Reshaping a minibinder against an Arenibacter DUF4843 protein

A phenylalanine on a helix of the DUF4843 domain-containing protein from Arenibacter was the landmark of this binding site. Around it lay hydrophobic and charged residues, with the target's strands nearby.

Target sequence: MILALMTSGLSCVERQDFDQYQDLDIIPKVPASLLYYEVSETALNNAPIGVPFSEDYNFDAFNEDFIADRIIEGSIAYEIVNTTSKPVDIVVTFLDENDRELDFTDFSVAAATSEPFVLEKTVAYNQADTQRVVKNISSIRIRVINRGDNTSQSSLKDPKVIFKSSAEFKVRLK

Starting 72-residue minibinder: QEEEIKKIIQQFMASFRFLLALFLAFKENKNNNGENSDEDEEELEKLMEILMKQMMKMMKQMEEQMRKQQQQ

Modelled complex:
């Protein structure tokens, strides 16, 4: 009984794992923290309603042939923490070297209550999306749009909108 | 102002973080294979060259910002 179970398990595993093991050894995932952005409730209250806060980040390293030929696929993870009394819309736009839009991701972020509002999102880039979008990025634009009033005050200390992102991509090392 | 220079530095930090992570991944792959071939050293040199290009681009923008502030 025990010997028969052991022999059956061994023969099933060996043939299929060899090919998959070789592929995984060559293409590791490379994680990196990317973006950090914040805007205070005071700044939101001091701005006219509907005027977005905007910041552009240089990110054109993927345009280098050495990197472009090696980057395969991956994902970008986003975390937003809102401790303000303001609901906000956040739009992340990928721009090429001519400031033309390649792609965008948006977020509807609720106001805090007695607790922070936390939103997490992950966007995947398969091989085709990596070739068309990711390798052509020259800059990344973040826009924050206040959808609430400009007078209310949060009960939380030092209220702000915090935006963070990180990337994890498979990179061919050979 | 100092705040505008800080903004320029922050705008380049994503590229620096990714390039450093990539450099470390190539270096760890080289160490794990136990090889010091000329091709492996060339790959690390290419990554360092790309990193230096990004640093020079940032420094040019900082210089441009300082020149603008002195003209006003």
């Amino acid at each position: 009984m025990i010997l028969a179970l052991m022999t059956s398990g061994l023969s099933c595993v060996e043939r299929q794992d060899f090919d998959q093991y070789q592929d995984l050894d060559i293409i590791p995932k490379v994680p990196a923290s990317l973006l950090y952005y914040e805007v205070s409730e005071t700044a939101l209250n001091n701005a006219p309603i509907g005027v977005p806060f905007s910041e552009d980040y240089n990110f054109d390293a993927f345009n280098e042939d050495f990197i472009a030929d090696r980057i395969i696929e991956g994902s970008i993870a986003y975390e937003i923490v809102n401790t303000t009394s303001k609901p906000v819309d956040i739009v992340v736009t990928f721009l090429d070297e001519n400031d033309r839009e390649l792609d965008f991701t948006d977020f509807s972020v609720a106001a805090a209550t007695s607790e922070p509002f936390v939103l997490e999102k992950t966007v995947a880039y398969n091989q085709a999306d990596t070739q068309r979008v990711v390798k052509n990025i020259s800059s990344i634009r973040i826009r924050v749009i206040n959808r609430g009033d400009n007078t209310s005050q949060s009960s939380l200390k030092d209220p702000k909108v915090i935006f963070k992102s990180s990337a994890e991509f498979k990179v061919r090392l050979k | 102002q100092e705040e505008e220079i800080k903004k320029i530095i922050q705008q380049f930090m994503a590229s620096f973080r990714f390039l450093l992570a990539l450099f470390l991944a190539f270096k760890e792959n080289k160490n794990n294979n136990g090889e010091n071939s000329d091709e492996d050293e060339e790959e690390l040199e290419k990554l360092m060259e790309i990193l230096m290009k990004q640093m020079m681009k940032m420094m040019k923008q900082m210089e441009e910002q300082m020149r603008k502030q002195q003209q006003q």

Every structure and binding outcome here came from computation, not experiment. The binder's first helix ran across the target's strands, while its second passed the landmark, Phe66. Each design added substitutions to the current lead, initially the starting sequence.

A14P changed a first-helix alanine that rested against the target's Leu34 and Phe59. It yielded a tighter predicted binder and became the current lead. Proline kept those partners and added the target's Leu35 and Tyr57, although binder Gln11 lost a hydrogen bond. The compact ring probably filled this hydrophobic patch better than a methyl group.

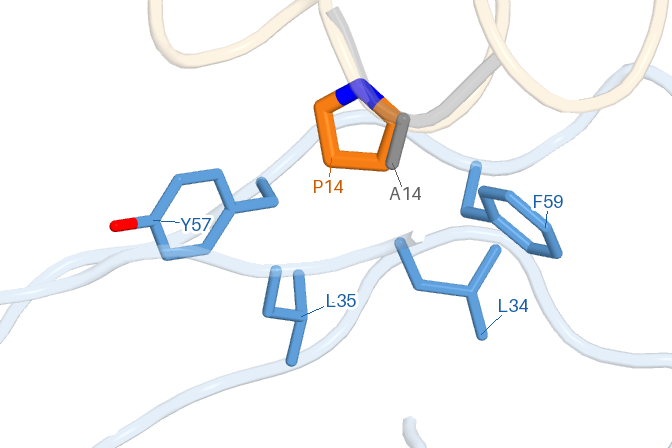
A14P, with the old side chain in gray, the new in orange, and target Leu34, Leu35, Tyr57 and Phe59 in blue. Only one of the repeated predictions is pictured each time, with dashes for its possible hydrogen bonds; the text goes by what most predictions agree on, which may be fewer bonds.

L47K replaced a second-helix leucine that touched target Phe66. The variant's predicted grip loosened sharply. No reliable pose emerged, but a charged amine was plausibly a poor substitute for nonpolar cover over the ring.

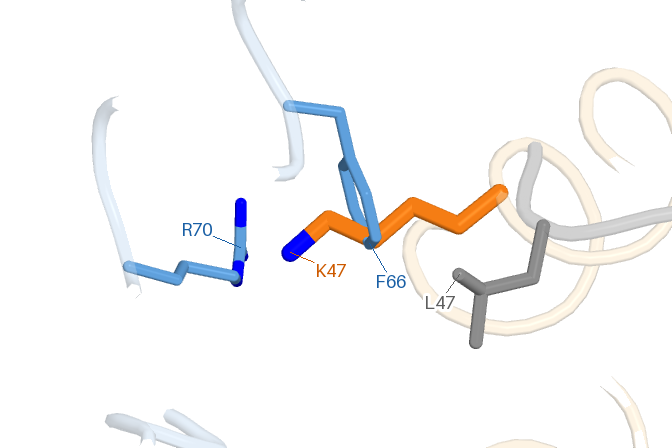
L47K, overlaid on the earlier design's pose, with target Phe66 and Arg70.

P14E and F26Y altered the binder's proline in the hydrophobic patch and a phenylalanine contacting target Phe66 and Leu173. With both introduced, the modelled complex was much weaker. The binder could not be placed with confidence. Burying a carboxylate or a hydroxyl may have been costly, but their effects were not separated.

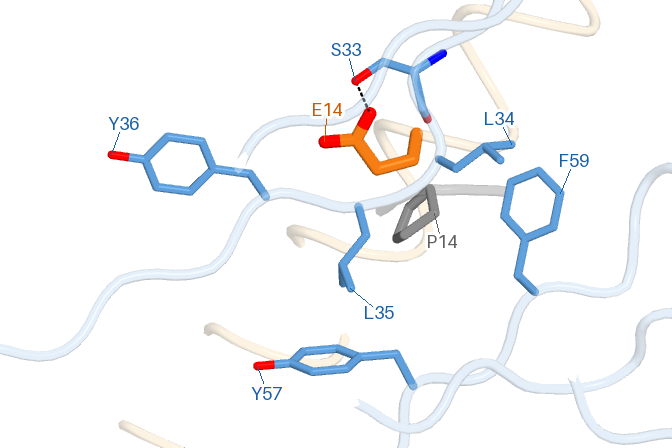
P14E among target Leu34, Leu35, Tyr57 and Phe59.

I50N exchanged a second-helix isoleucine lying against the target's Glu64, Phe66 and Ile67. It gave a looser predicted binder. Asparagine found no lasting partner, and first-helix contacts shifted, suggesting that an amide could not replace the branched hydrocarbon here.

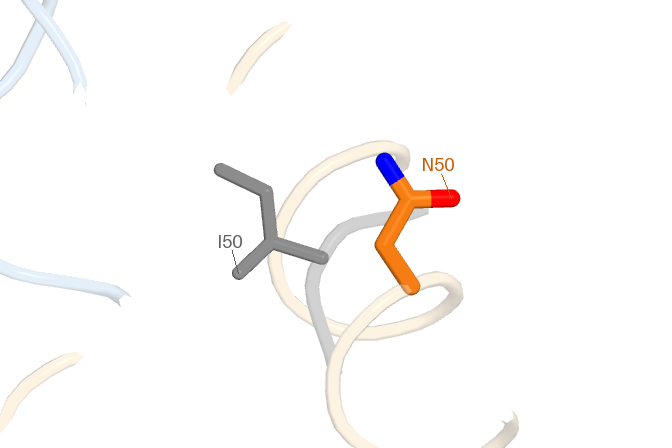
I50N, with the old binder overlaid on the new pose.

L19Y and F26D changed a leucine touching target Ala61 and the phenylalanine beside target Phe66 and Leu173. The computed grip slackened greatly. The binder adopted another pose, with its Tyr19 against target Ile67 and its Asp26 only grazing target Arg70 and Leu173. Added bulk at one position, charge at the other, or both could have displaced it.

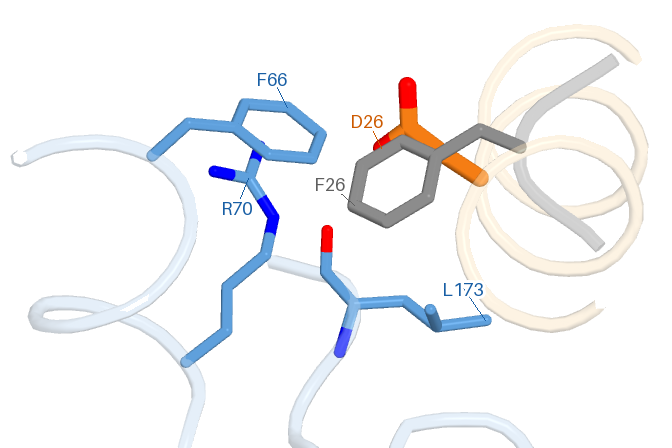
F26D near target Phe66, Arg70 and Leu173, with the old binder overlaid on the new pose.

F18M and F26H replaced binder Phe18, which met the target's Phe59, Phe62 and Ile71, and binder Phe26, next to target Phe66 and Leu173. With these substitutions, the predicted complex was far weaker. Its geometry was uncertain. Flexible methionine and more polar histidine perhaps could not together reproduce the packing of the phenyl rings.

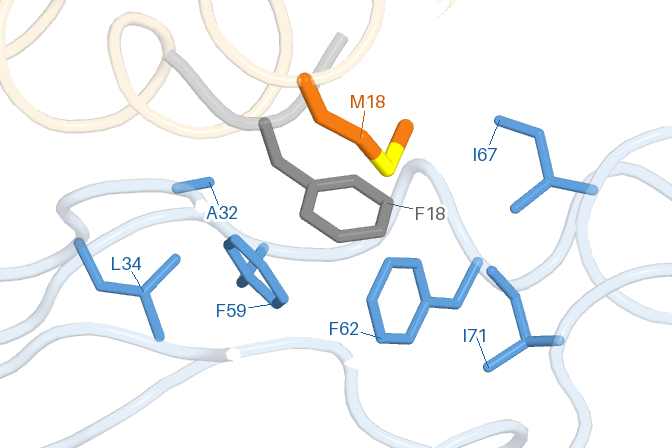
F18M, overlaid on the earlier design's pose, with target Phe59, Phe62 and Ile71.

K46H and Q54S changed a lysine leaning on target Phe66 and a glutamine hydrogen-bonded to target Asp60. They yielded a binder predicted to match the current lead and were not kept. Histidine still met Phe66, while serine lost the bond and merely brushed target Asn58. That bond appeared dispensable, at least in this pairing.

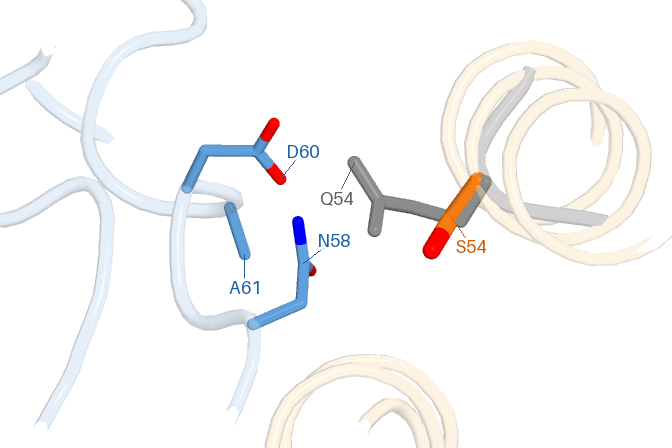
Q54S beside target Asn58, Asp60 and Ala61.

N29F and E43D replaced an asparagine touching target Ile26 and Leu173, and a glutamate that contacted target Phe66 and formed a salt bridge with target Arg70. The predicted grip neither tightened nor loosened, so the current lead stayed. Both new residues retained the old partners, salt bridge included, which probably explained the tie.

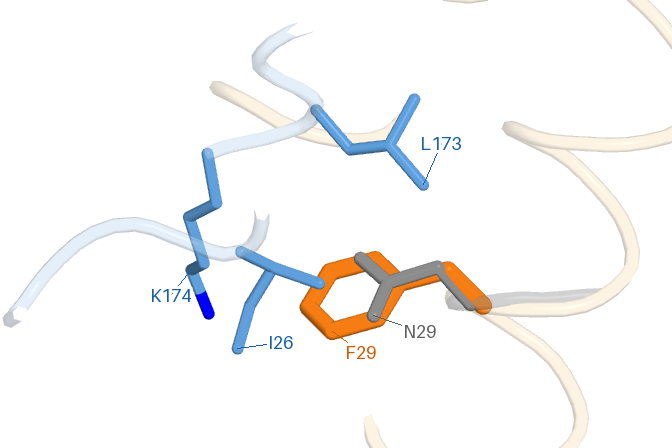
N29F beside target Ile26, Leu173 and Lys174.

K30R swapped a lysine that scarcely reached target Leu173. When it was introduced, the modelled complex was about as tight as before, and lysine stayed. Arginine made no persistent target contact, as might be expected at the edge of the interface.

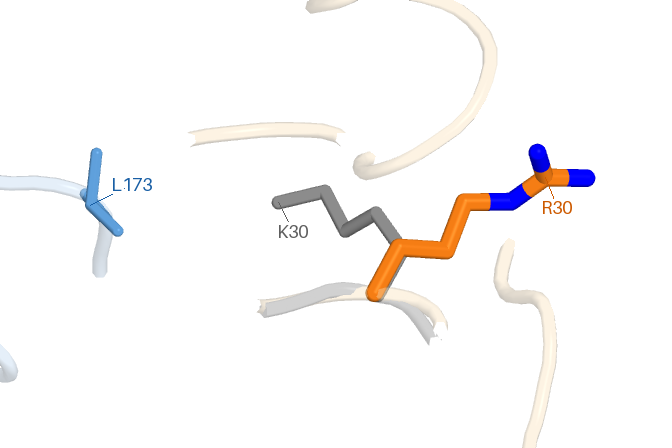
K30R with target Leu173.

F18T and L22V shrank the binder's ring against target Phe59, Phe62 and Ile71, and its leucine against target Ile67 and Val171. The pair produced a much looser predicted binder. In an altered pose, threonine met target Pro31 and valine met target Pro28. Losing so much hydrophobic bulk likely unseated the first helix.

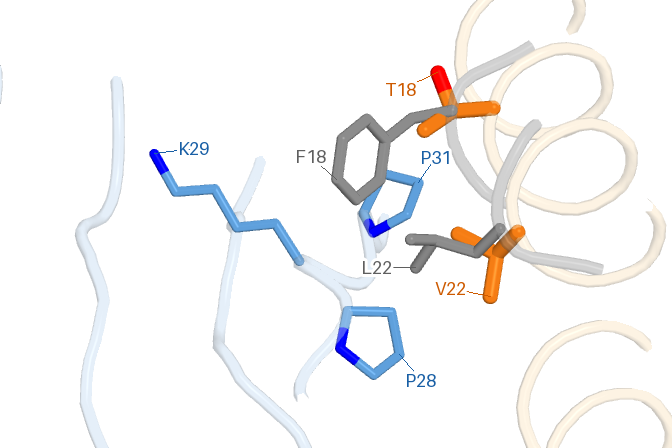
F18T and L22V near target Pro28, Lys29 and Pro31, with the old binder overlaid on the new pose.

F12Q replaced a phenylalanine lying against target Asn58. The computed grip loosened. Glutamine kept the contact and added a hydrogen bond to Asn58, but binder Ser15 traded its own bonds there for others at target Asp60 and Ala61, and binder Pro14 lost target Phe59. The rearrangement seemingly cost more than the new bonds supplied.

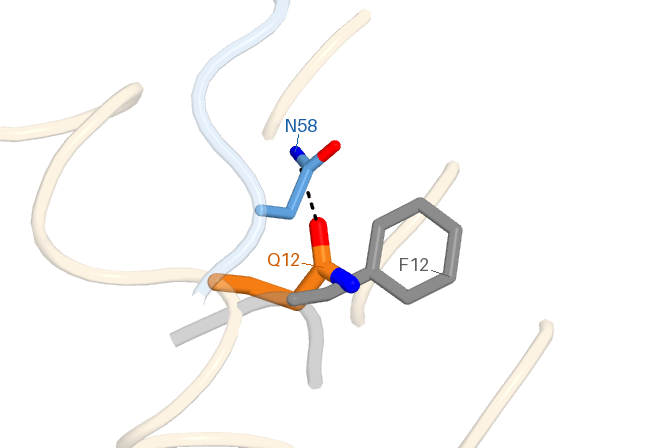
F12Q beside target Asn58.

L22V alone shortened the leucine touching target Ile67 and Val171. With it, the predicted complex was essentially no different in strength, and leucine was retained. Valine held Val171, while binder Leu19 picked up Ile67, perhaps compensating. This implicated F18T, alone or in combination, in the earlier pair's large predicted loss.

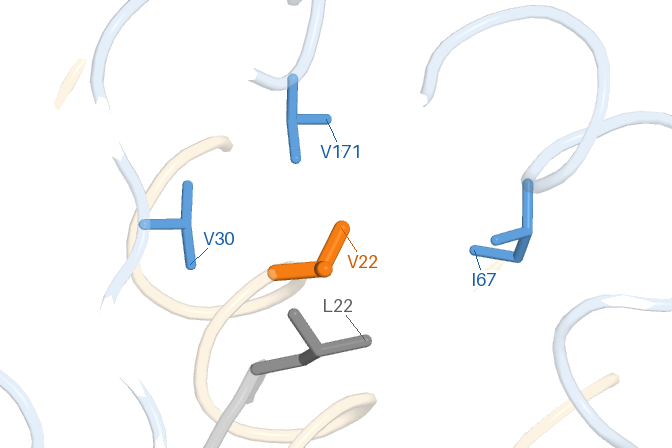
L22V among target Val30, Ile67 and Val171.

E43N and L47M changed the glutamate paired with target Arg70 and a nearby leucine, both touching target Phe66. Together they yielded a tighter predicted binder, which became the current lead. Both new residues still met Phe66, and the asparagine hydrogen-bonded to Arg70 and the backbone of target Leu173. The amide's bonding or methionine's adaptable packing may have helped, but neither substitution was tested alone.

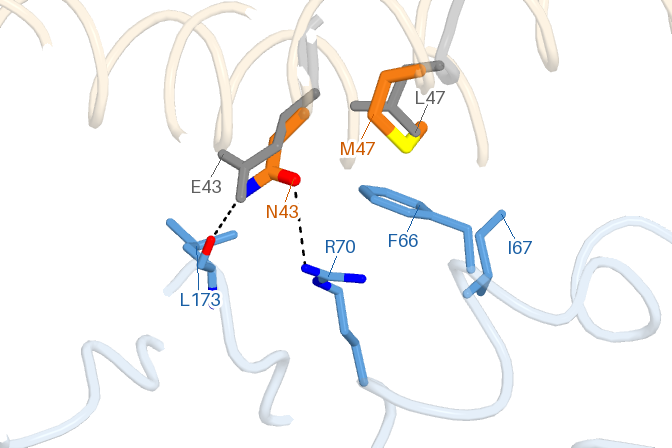
E43N and L47M with target Phe66, Ile67, Arg70 and Leu173.

N29F, now by itself, replaced an asparagine that touched target Leu173 in this lead. The modelled grip held about level, and the substitution was set aside. The ring also reached target Ile26 and Lys174, but binder Ala25 and Asn43 lost their links to Leu173, possibly cancelling the gain.

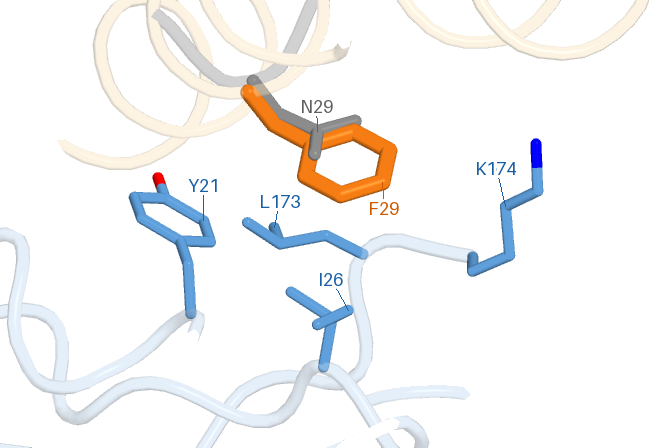
N29F near target Ile26, Leu173 and Lys174, with the old binder overlaid on the new pose.

S15T changed a serine hydrogen-bonded to the side chain and backbone of target Asn58. When it was introduced, the complex was predicted to be similarly tight, so serine remained. Threonine preserved those bonds, suggesting that the shared hydroxyl mattered more than the extra methyl.

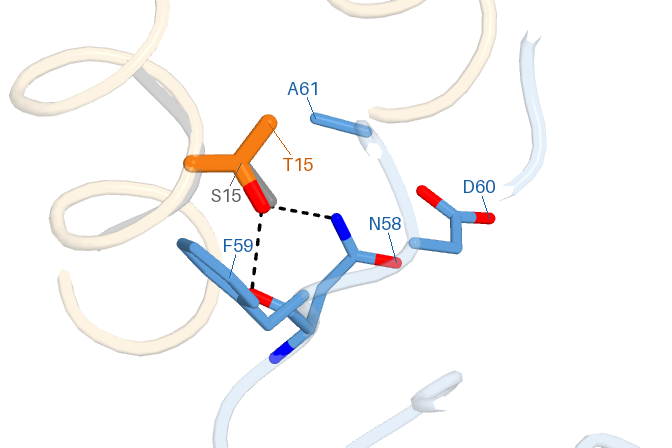
S15T beside target Asn58, Phe59, Asp60 and Ala61.

The best design overall carried A14P, E43N and L47M. It had a confidently modelled interface and was predicted to bind far better than the start.

Final sequence: QEEEIKKIIQQFMPSFRFLLALFLAFKENKNNNGENSDEDEENLEKMMEILMKQMMKMMKQMEEQMRKQQQQ

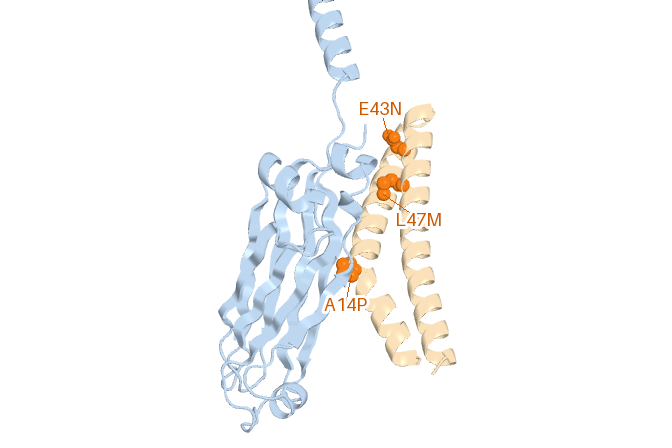
The final complex, with the target pale blue, the binder pale orange, and the A14P, E43N and L47M side chains as orange spheres.

Along the binder's first helix, the predictions favored proline at 14 against target Leu34, Leu35, Tyr57 and Phe59. They also supported keeping phenylalanine at 18, facing target Phe59 and Phe62, and at 26, facing target Phe66 and Leu173, although these positions were changed only in paired substitutions. Beside target Asn58, they preferred phenylalanine to glutamine at 12 and accepted either serine or threonine at 15. Position 22 took leucine or valine.

On the second helix, the predictions favored nonpolar side chains at 47 and 50 around target Phe66, with binder Met47 accompanied by Asn43, which bonded to target Arg70 and the Leu173 backbone. The substitutions tried at binder positions 29, 30, 46 and 54 offered no clear gain. The changes to avoid were those that brought charge or polarity into the main hydrophobic contacts or stripped them of their phenyl rings.